A nanobody designed against a bacterial phosphatase, variant by variant

The target was 3-deoxy-D-manno-octulosonate 8-phosphate phosphatase, or possibly one domain of it, from the Parcubacteria group.

Target sequence: MNAQLSTQDIQERLAKIKLLALDFDGIFTDGSVYVDENEKETVRCDRRDGLGFEMLRHAQIPACIISREPNPVVAARAKKLQLHYWQSVEKGNGKLDILTTHCQELGITVLEVAYMGDDINDLAILHAVGLAVTVPDGHPLVIQAAHHVTTKHGGRGAIREIIEALLIAQGFDLTKLVL

Starting nanobody, numbered sequentially along the chain rather than by an antibody scheme: QVQLQESGGGLVQAGGSLRLSCAASGSIYYPLAMGWYRQAPGKEREFVAGIARFGKTEYADSVKGRFTISRDNAKNTVYLQMNSLKPEDTAVYYCAVRAFPKRGSSLSSPSSYDYWGQGTQVTVSS

Folding the sequences together gives this model.
């Protein structure tokens, strides 16, 4: 059954969100990696996301990365954007367990979390959160489970799109958040 | 590098009130929790109160009903409203901040906090 919500219902859920949690591959990136013969991996991230996270920081809304990816590019991107992060997360319920613990640290529930993910290993966390978000090229089962699908793709503005929707739903003036 | 600046300590008569504040500055993204500890002469530092970013609180039994912790996330500042003060509340009060995620969550464990202030003296006279 398709879990997608009306525009109004999405806005009502966005208004209640206290944490934005994100997968890395397919969300910060388009899922591609450049690999060389020395096993060095490079990914491409979108600069537009950077200003989005700056706006979240000024609005006092936490954001974090939860990733199964062990490659240090996750830590490097998180450091640049001043995000808390977990990488090399165990399969199964590992991501949901980490999110649940982090919610306890913050004094919130998972129903106050928006999560962005694109693949079937995200289904457990997507079913648990208050707003499940995916991208247009996400796995068909993830699209079916998501409350909202962005118009922009991962690594191509999807994060910035959801950040702005969240801030607008909470009544922020985006132009004042960048000052 | 995070700096914590406590203020609001001083001398007060028993039954009186004080309000402590502590502002966190420096390279902080979002503090996960903030708290207050105290240390009387000759005693070990003990937990007083802690508060998670979104308002969940924990109090030592000795201060429940008399002390109230609160925080202002925009200012990265934590407050401790101390009412009905007793001489046994006399101590140096330390502000503490948890800046980094940790496995397991406890507002009362001192190992949960990454940064500590220099302390402010509270003296309650009879």
């Amino acid at each position: 059954m398709n879990a997608q919500l009306s525009t109004q219902d999405i806005q009502e859920r966005l208004a209640k969100i206290k944490l934005l949690a994100l997968d890395f591959d397919g969300i910060f990136t388009d899922g591609s990696v450049y690999v060389d013969e020395n096993e060095k991996e490079t990914v491409r991230c979108d600069r537009r996301d950077g200003l989005g996270f700056e706006m979240l920081r000024h609005a006092q809304i936490p954001a974090c990365i939860i990733s199964r990816e062990p490659n240090p590019v996750v830590a490097a991107r998180a450091k640049k954007l001043q995000l808390h992060y977990w990488q090399s997360v165990e399969k199964g319920n590992g991501k949901l367990d980490i999110l649940t613990t982090h919610c306890q640290e913050l004094g919130i529930t998972v129903l106050e979390v928006a999560y962005m993910g694109d693949d079937i290993n995200d289904l457990a966390i997507l079913h648990a959160v208050g707003l499940a978000v995916t991208v247009p090229d996400g796995h068909p089962l993830v699209i079916q489970a998501a409350h909202h699908v962005t118009t922009k793709h991962g690594g191509r503005g999807a994060i910035r799109e959801i950040i702005e929707a969240l801030l607008i739903a909470q009544g922020f003036d985006l132009t004042k958040l960048v000052l | 590098q995070v700096q914590l600046q406590e203020s609001g300590g001083g001398l007060v008569q028993a039954g009186g009130s004080l309000r402590l504040s502590c502002a966190a500055s420096g390279s902080i993204y979002y503090p996960l929790a903030m708290g207050w500890y105290r240390q009387a002469p000759g005693k070990e530092r003990e937990f007083v109160a802690g508060i998670a970013r979104f308002g969940k609180t924990e109090y030592a039994d000795s201060v429940k009903g008399r002390f109230t912790i609160s925080r202002d996330n925009a200012k990265n500042t934590v407050y401790l409203q101390m009412n009905s003060l007793k001489p046994e509340d006399t101590a140096v009060y330390y502000c503490a901040v948890r800046a980094f995620p940790k496995r397991g969550s406890s507002l009362s464990s001192p190992s949960s906090y990454d940064y500590w202030g220099q302390g402010t003296q509270v003296t309650v006279s009879s």

All structures and binding outcomes described here were computed, and none was measured.

The first variant, Tyr30Arg in CDR1, was predicted to destabilize the complex severely. The binder's tyrosine had rested against target Pro62, His84 and Leu106 while hydrogen bonding to His102 and the backbone of Ala63. With arginine, no reliable binding arrangement emerged. A flexible, charged chain is probably a poor substitute for a flat ring in this partly nonpolar site.

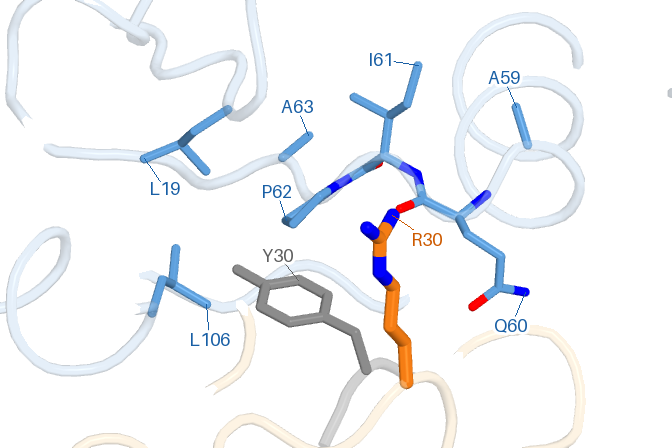
Tyr30Arg overlaid on the earlier design's pose near target Pro62, Ala63 and Leu106, with the old side chain in gray, the new one in orange and target residues in blue. The close-ups each come from a single predicted structure, whose polar contacts are dashed; a bond that most other predictions lack is treated as absent in the text.

Lys102Thr, in CDR3, scored level with the starting design and was not adopted. The lysine had used its backbone to hydrogen bond to target Glu105. Threonine preserved that bond and added another to the same glutamate. The long, positive side chain therefore seemed dispensable, and the extra bond brought no evident benefit.

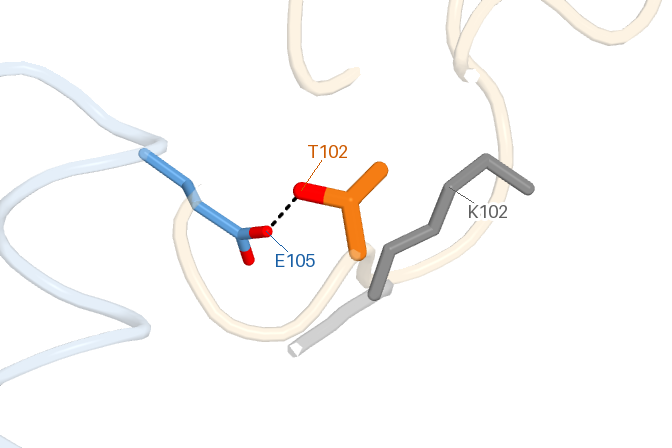
Lys102Thr beside target Glu105.

Phe54Tyr, in CDR2, left predicted binding essentially unchanged and was also set aside. Both rings lay against target Lys18, Pro62, Leu106 and Ile108, and both residues made a backbone-to-backbone hydrogen bond with Leu106. Tyrosine added a bond to the backbone of Lys18, and binder Arg53 gained contact with target Pro62. The shared ring apparently mattered more than these additions.

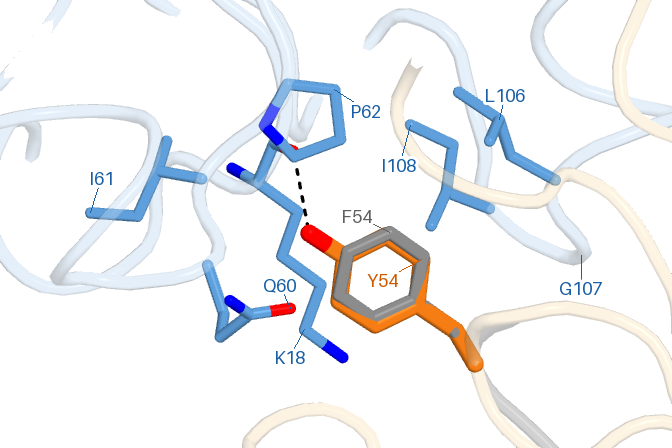
Phe54Tyr among target Lys18, Pro62, Leu106 and Ile108.

For Tyr29His + Tyr30Phe + Gly104Val, the predicted effect was strongly negative, and the nanobody could no longer be placed with confidence. In the starting design, binder Tyr29 had leaned on target Gln82 and Leu83, while Gly104 in CDR3 only grazed target Thr101 and Glu105. Removing the hydroxyl of binder Tyr30 would eliminate its side-chain hydrogen bonding, but either accompanying mutation could also have been responsible.

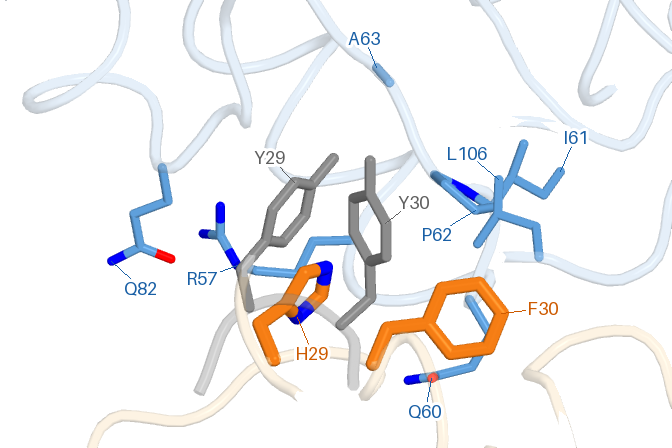
Tyr30Phe and Tyr29His superimposed on the earlier design's pose, near target Pro62, Ala63, Gln82 and Leu106.

Phe54Ser scored far below the starting design. The phenylalanine had covered a largely hydrophobic patch around target Pro62, Leu106 and Ile108, and the serine variant had no convincing bound structure. Serine could still make a backbone hydrogen bond in principle, so the likelier problem was the loss of the ring's broad nonpolar surface.

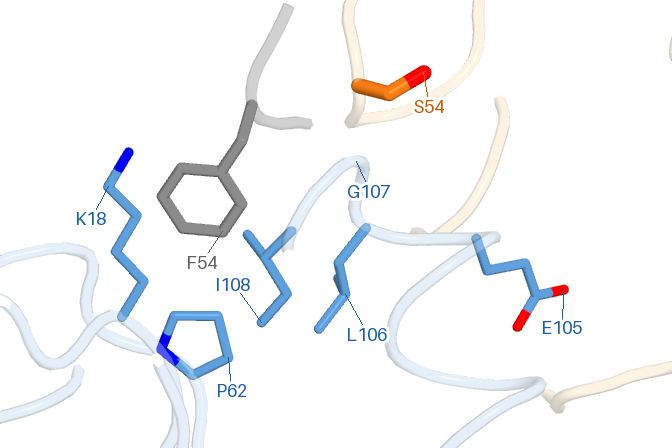
Phe54Ser with target Lys18, Pro62, Leu106 and Ile108.

Pro101Lys, in CDR3, was predicted to weaken binding drastically. Proline had nestled against the rings of target His84 and Trp86, whereas with lysine the modelled docking became uncertain. Proline offers a compact nonpolar surface to aromatic rings and also restricts its own backbone. Lysine may have given up both advantages.

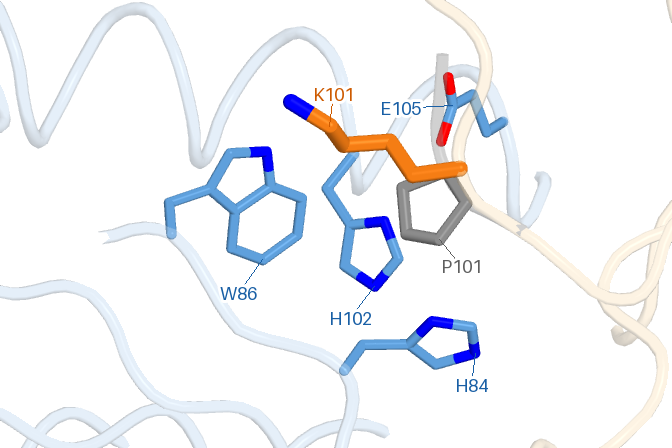
Pro101Lys near target His84, Trp86, His102 and Glu105.

Tyr29Phe was neutral in the prediction, so the starting design remained the current lead. Where tyrosine had touched target Gln82 and Leu83, phenylalanine touched Gln82 and His84. The ring stayed on the same target loop, suggesting that the hydroxyl at binder position 29 contributed little.

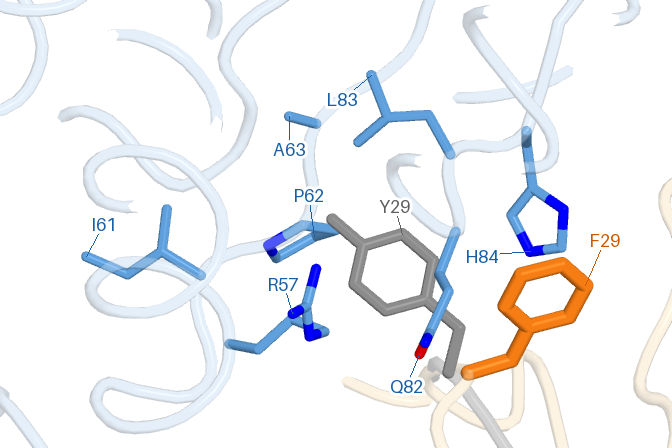
Tyr29Phe alongside target Gln82, Leu83 and His84.

The predicted effect of Pro101Phe was negative. The larger ring retained contact with target Trp86 but left His84 and reached Thr101 and Glu105. Binder Tyr30 and Leu32 made new contacts with target His84, yet Leu32 lost target His102, and binder Lys102 lost its backbone bond to Glu105. Hydrophobicity alone was evidently insufficient here, and proline's size and shape probably suited the neighboring contacts better.

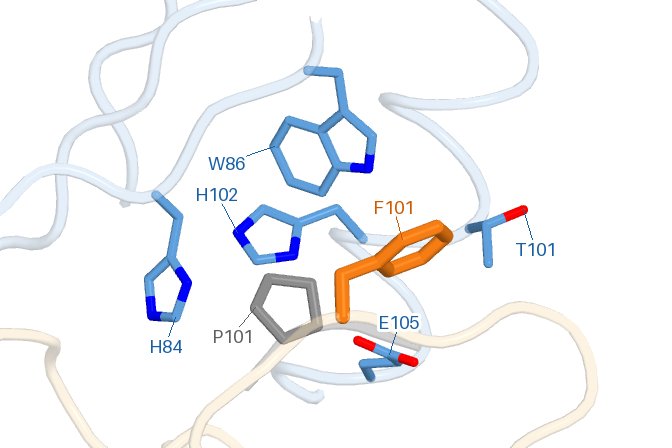
Pro101Phe with target His84, Trp86, Thr101 and Glu105.

Gly104Ser scored above the starting design and became the current lead. Like the glycine, the serine only brushed target Thr101 and Glu105, so direct contacts did not explain the gain. Serine allows fewer backbone conformations and might have steadied CDR3, although that is conjecture.

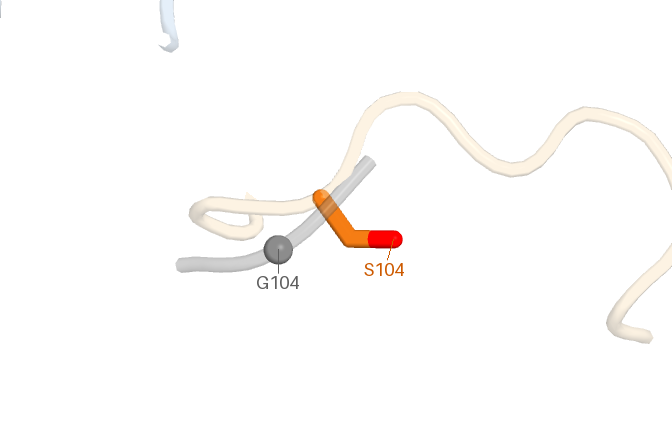
Gly104Ser, with no target residue close enough to be drawn.

Built on that lead, Tyr29Glu + Tyr30Ser + Leu32Gly was predicted to destabilize the complex greatly. Binder Tyr29 had been lying along target Gln82, Leu83 and His84, Tyr30 had occupied its site beside Pro62, and Leu32 had contacted His102 and Leu106. No dependable interface was found once all three were replaced. Stripping so much aromatic and aliphatic surface from CDR1 was the probable cause, though the individual costs could not be separated.

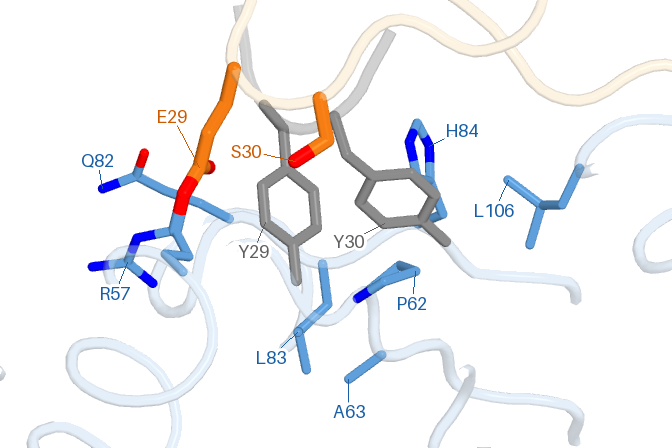
Tyr30Ser and Tyr29Glu near target Pro62, Gln82, Leu83, His84 and Leu106.

Ala99Leu, in CDR3, was predicted to strengthen binding and joined Gly104Ser in the current lead. The alanine's backbone had bonded to target His84 in the starting design, but in the Gly104Ser lead it only skimmed that residue. With leucine the bond returned. Binder Ile28 also gained contact with target Gln82, and Leu32 with His84. Against this, binder Tyr30 lost its bond to target His102, and both Tyr30 and Leu32 lost Leu106. Since leucine's own contact was through its backbone, the benefit may have come from reseating the loops around His84.

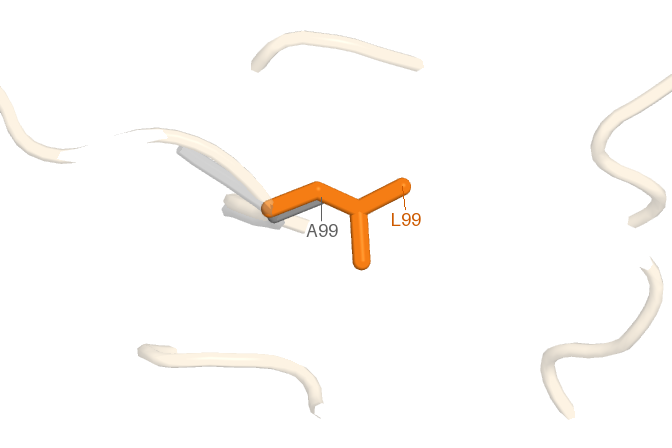
Ala99Leu, with no target residue near enough to appear.

Phe100Asp, next along CDR3, scored far below the current lead and gave no trustworthy model of the complex. The phenylalanine had made only glancing contact with target His84, so lost packing against the target hardly accounted for the result. Aspartate may have disturbed the loop between binder Leu99 and Pro101, or placed a negative charge somewhere unfavorable.

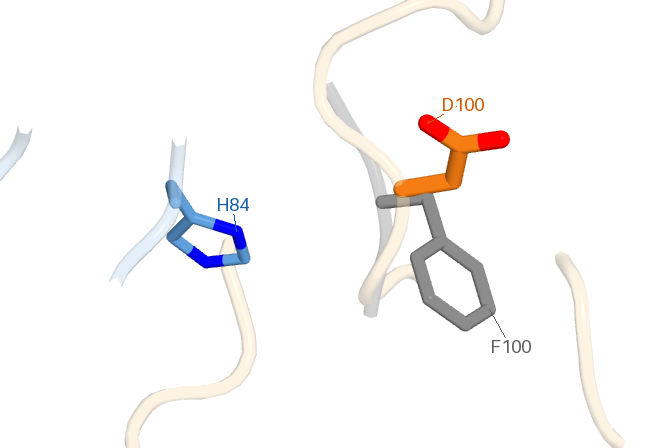
Phe100Asp beside target His84.

Tyr30Phe + Leu32Gly + Pro101Asn had a large negative predicted effect. In the current lead, binder Tyr30 touched target Pro62 and His84, Leu32 touched His84 and His102, and Pro101 touched His84 and Trp86. The variant thus altered side chains all around the same target histidine, and its position on the target was left unresolved. That shared site may have been dismantled, but no single mutation could be blamed.

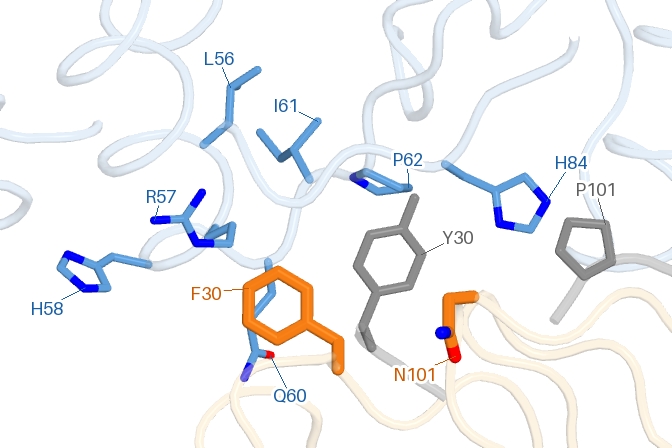
Tyr30Phe and Pro101Asn, shown with target residues including Gln60, Pro62 and His84.

Tyr29Asn was predicted to weaken binding. Asparagine still reached target Gln82 and His84 but lost Leu83, and renewed contacts from binder Tyr30 and Leu32 to target Leu106 did not compensate. Phenylalanine had also given up Leu83, with no penalty in the earlier background, so the better explanation was probably that a small amide covered this loop less well than a ring.

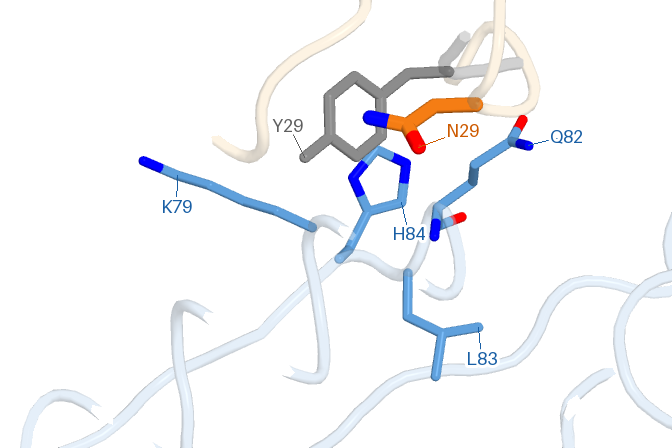
Tyr29Asn against target Lys79, Gln82, Leu83 and His84.

With Phe54Pro, predicted binding weakened sharply and no well-defined complex was obtained. Proline removed the aromatic ring that had spanned target Lys18, Pro62, Leu106 and Ile108. It also lacks an amide hydrogen and constrains the chain, which could have disrupted the backbone pairing with Leu106. Taken with the serine and tyrosine variants, this pointed to a need for a large ring at binder position 54.

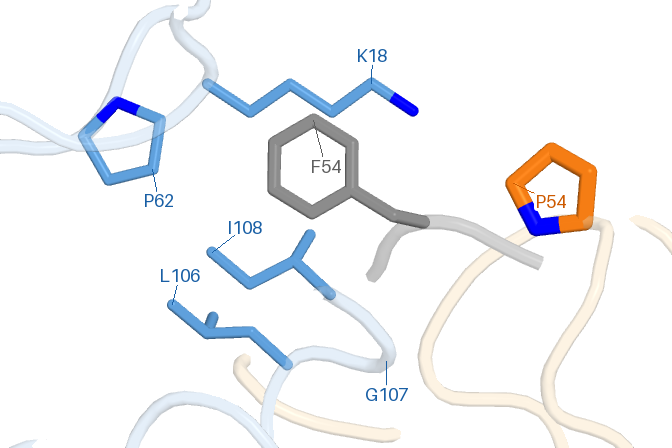
Phe54Pro laid over the earlier design's pose, with target Lys18, Pro62, Leu106 and Ile108.

Leu32Ile + Ala52Thr + Ser111Gly was predicted to stabilize the complex, and all three mutations entered the current lead. Isoleucine kept leucine's contacts with target His84 and His102 and extended them to Glu105 and Leu106. In CDR2, Ala52 had scarcely reached target Glu105, Leu106 and Gly107, whereas threonine sat against them and hydrogen bonded to the backbone of Leu106. Binder Tyr30 recovered target His102 and Leu106 and added a hydrogen bond to His84. Neither serine nor glycine at binder position 111, in CDR3, made lasting contact. The two beta-branched side chains plausibly improved the fit around the end of the target helix, but none of the three mutations was tested alone.

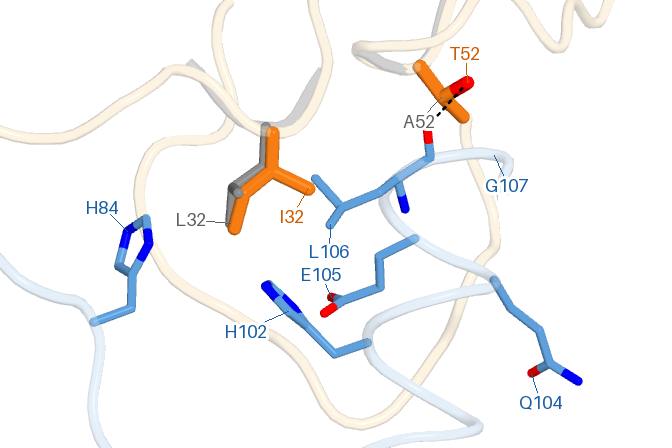
Leu32Ile and Ala52Thr with target His84, His102, Glu105, Leu106 and Gly107.

Arg53Leu + Glu58Lys + Phe100Gln scored about the same as the current lead and was not carried forward. In CDR2, Arg53 had hydrogen bonded to target Gln60, including its backbone, and leaned on Leu106. Leucine exchanged those bonds for packing on Pro62 while keeping Leu106. Binder positions 58 and 100 had no persistent target contact before or after. The backbone of binder Ala74 picked up a bond to Gln60, while Tyr30 lost its bond to target His84 and Thr52 lost contact with Gly107. Glutamine's tolerance at position 100, at least in this combination, suggested that the earlier problem lay with aspartate more than with losing the ring.

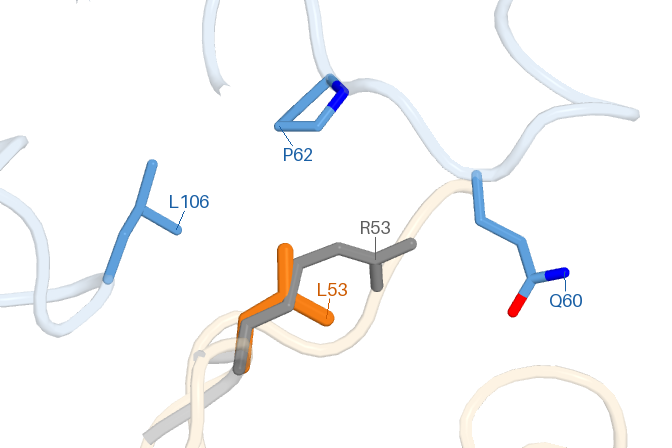
Arg53Leu, as part of the triple variant, near target Gln60, Pro62 and Leu106.

Arg53Leu alone also produced no appreciable predicted change, and the current lead stood. Leucine again traded the hydrogen bonds to target Gln60 for contact with Pro62 and retained Leu106, while binder Thr52 again lost Gly107. Polar and nonpolar contacts seemed roughly interchangeable at this position.

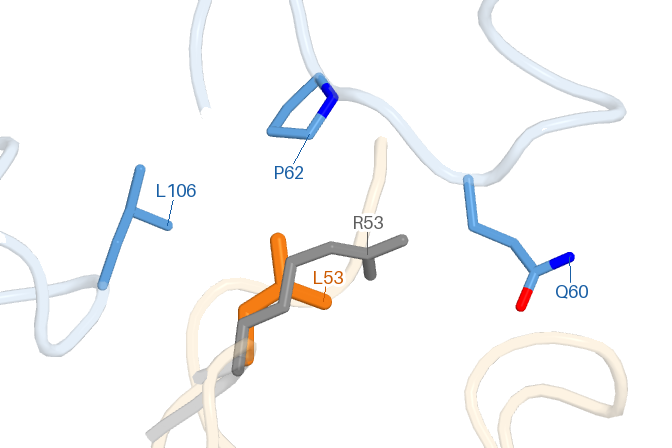
The single mutation Arg53Leu with target Gln60, Pro62 and Leu106.

The best design overall carried Leu32Ile + Ala52Thr + Ala99Leu + Gly104Ser + Ser111Gly. It scored far above the starting nanobody, and its interface was predicted with confidence.

Final sequence: QVQLQESGGGLVQAGGSLRLSCAASGSIYYPIAMGWYRQAPGKEREFVAGITRFGKTEYADSVKGRFTISRDNAKNTVYLQMNSLKPEDTAVYYCAVRLFPKRSSSLSSPGSYDYWGQGTQVTVSS

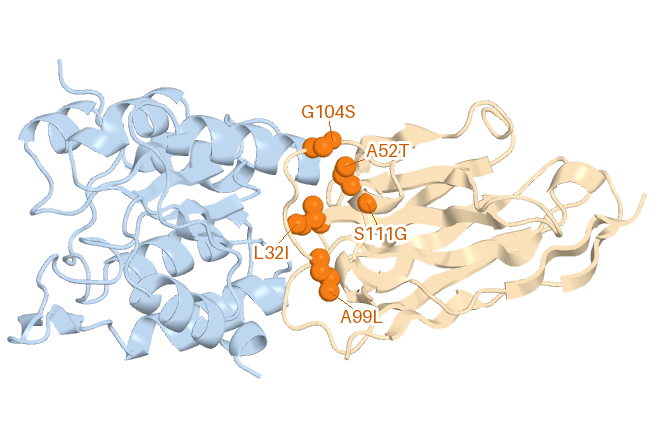
The whole final complex, with the target in pale blue, the binder in pale orange and side chains that differ from the start as orange spheres.

For this target, the predictions favored a binder that covers the surface running from Pro62 across His84 and Trp86 to the helix end at His102, Glu105 and Leu106. Aromatic residues appeared to carry much of that interface: tyrosine at binder position 30 between target Pro62, His84 and Leu106, phenylalanine or tyrosine at 54 on the patch by Ile108, and either ring at 29 along the Gln82 loop. Proline was preferred at binder position 101, against target His84 and Trp86.

Around these anchors, the predictions favored isoleucine at binder position 32 and threonine at 52, tested only together with Gly111, as well as leucine at 99 and serine at 104, whose effects may have been indirect. Binder Arg98 formed a salt bridge with target Glu105 in both the starting and final models, but was never varied. Positions 53 and 102 tolerated different chemistry, and extra hydrogen bonds did not by themselves improve predicted binding. The changes to avoid were arginine at binder position 30, serine or proline at 54, asparagine at 29, lysine or phenylalanine at 101, aspartate at 100, and stripping several large side chains from CDR1 at once.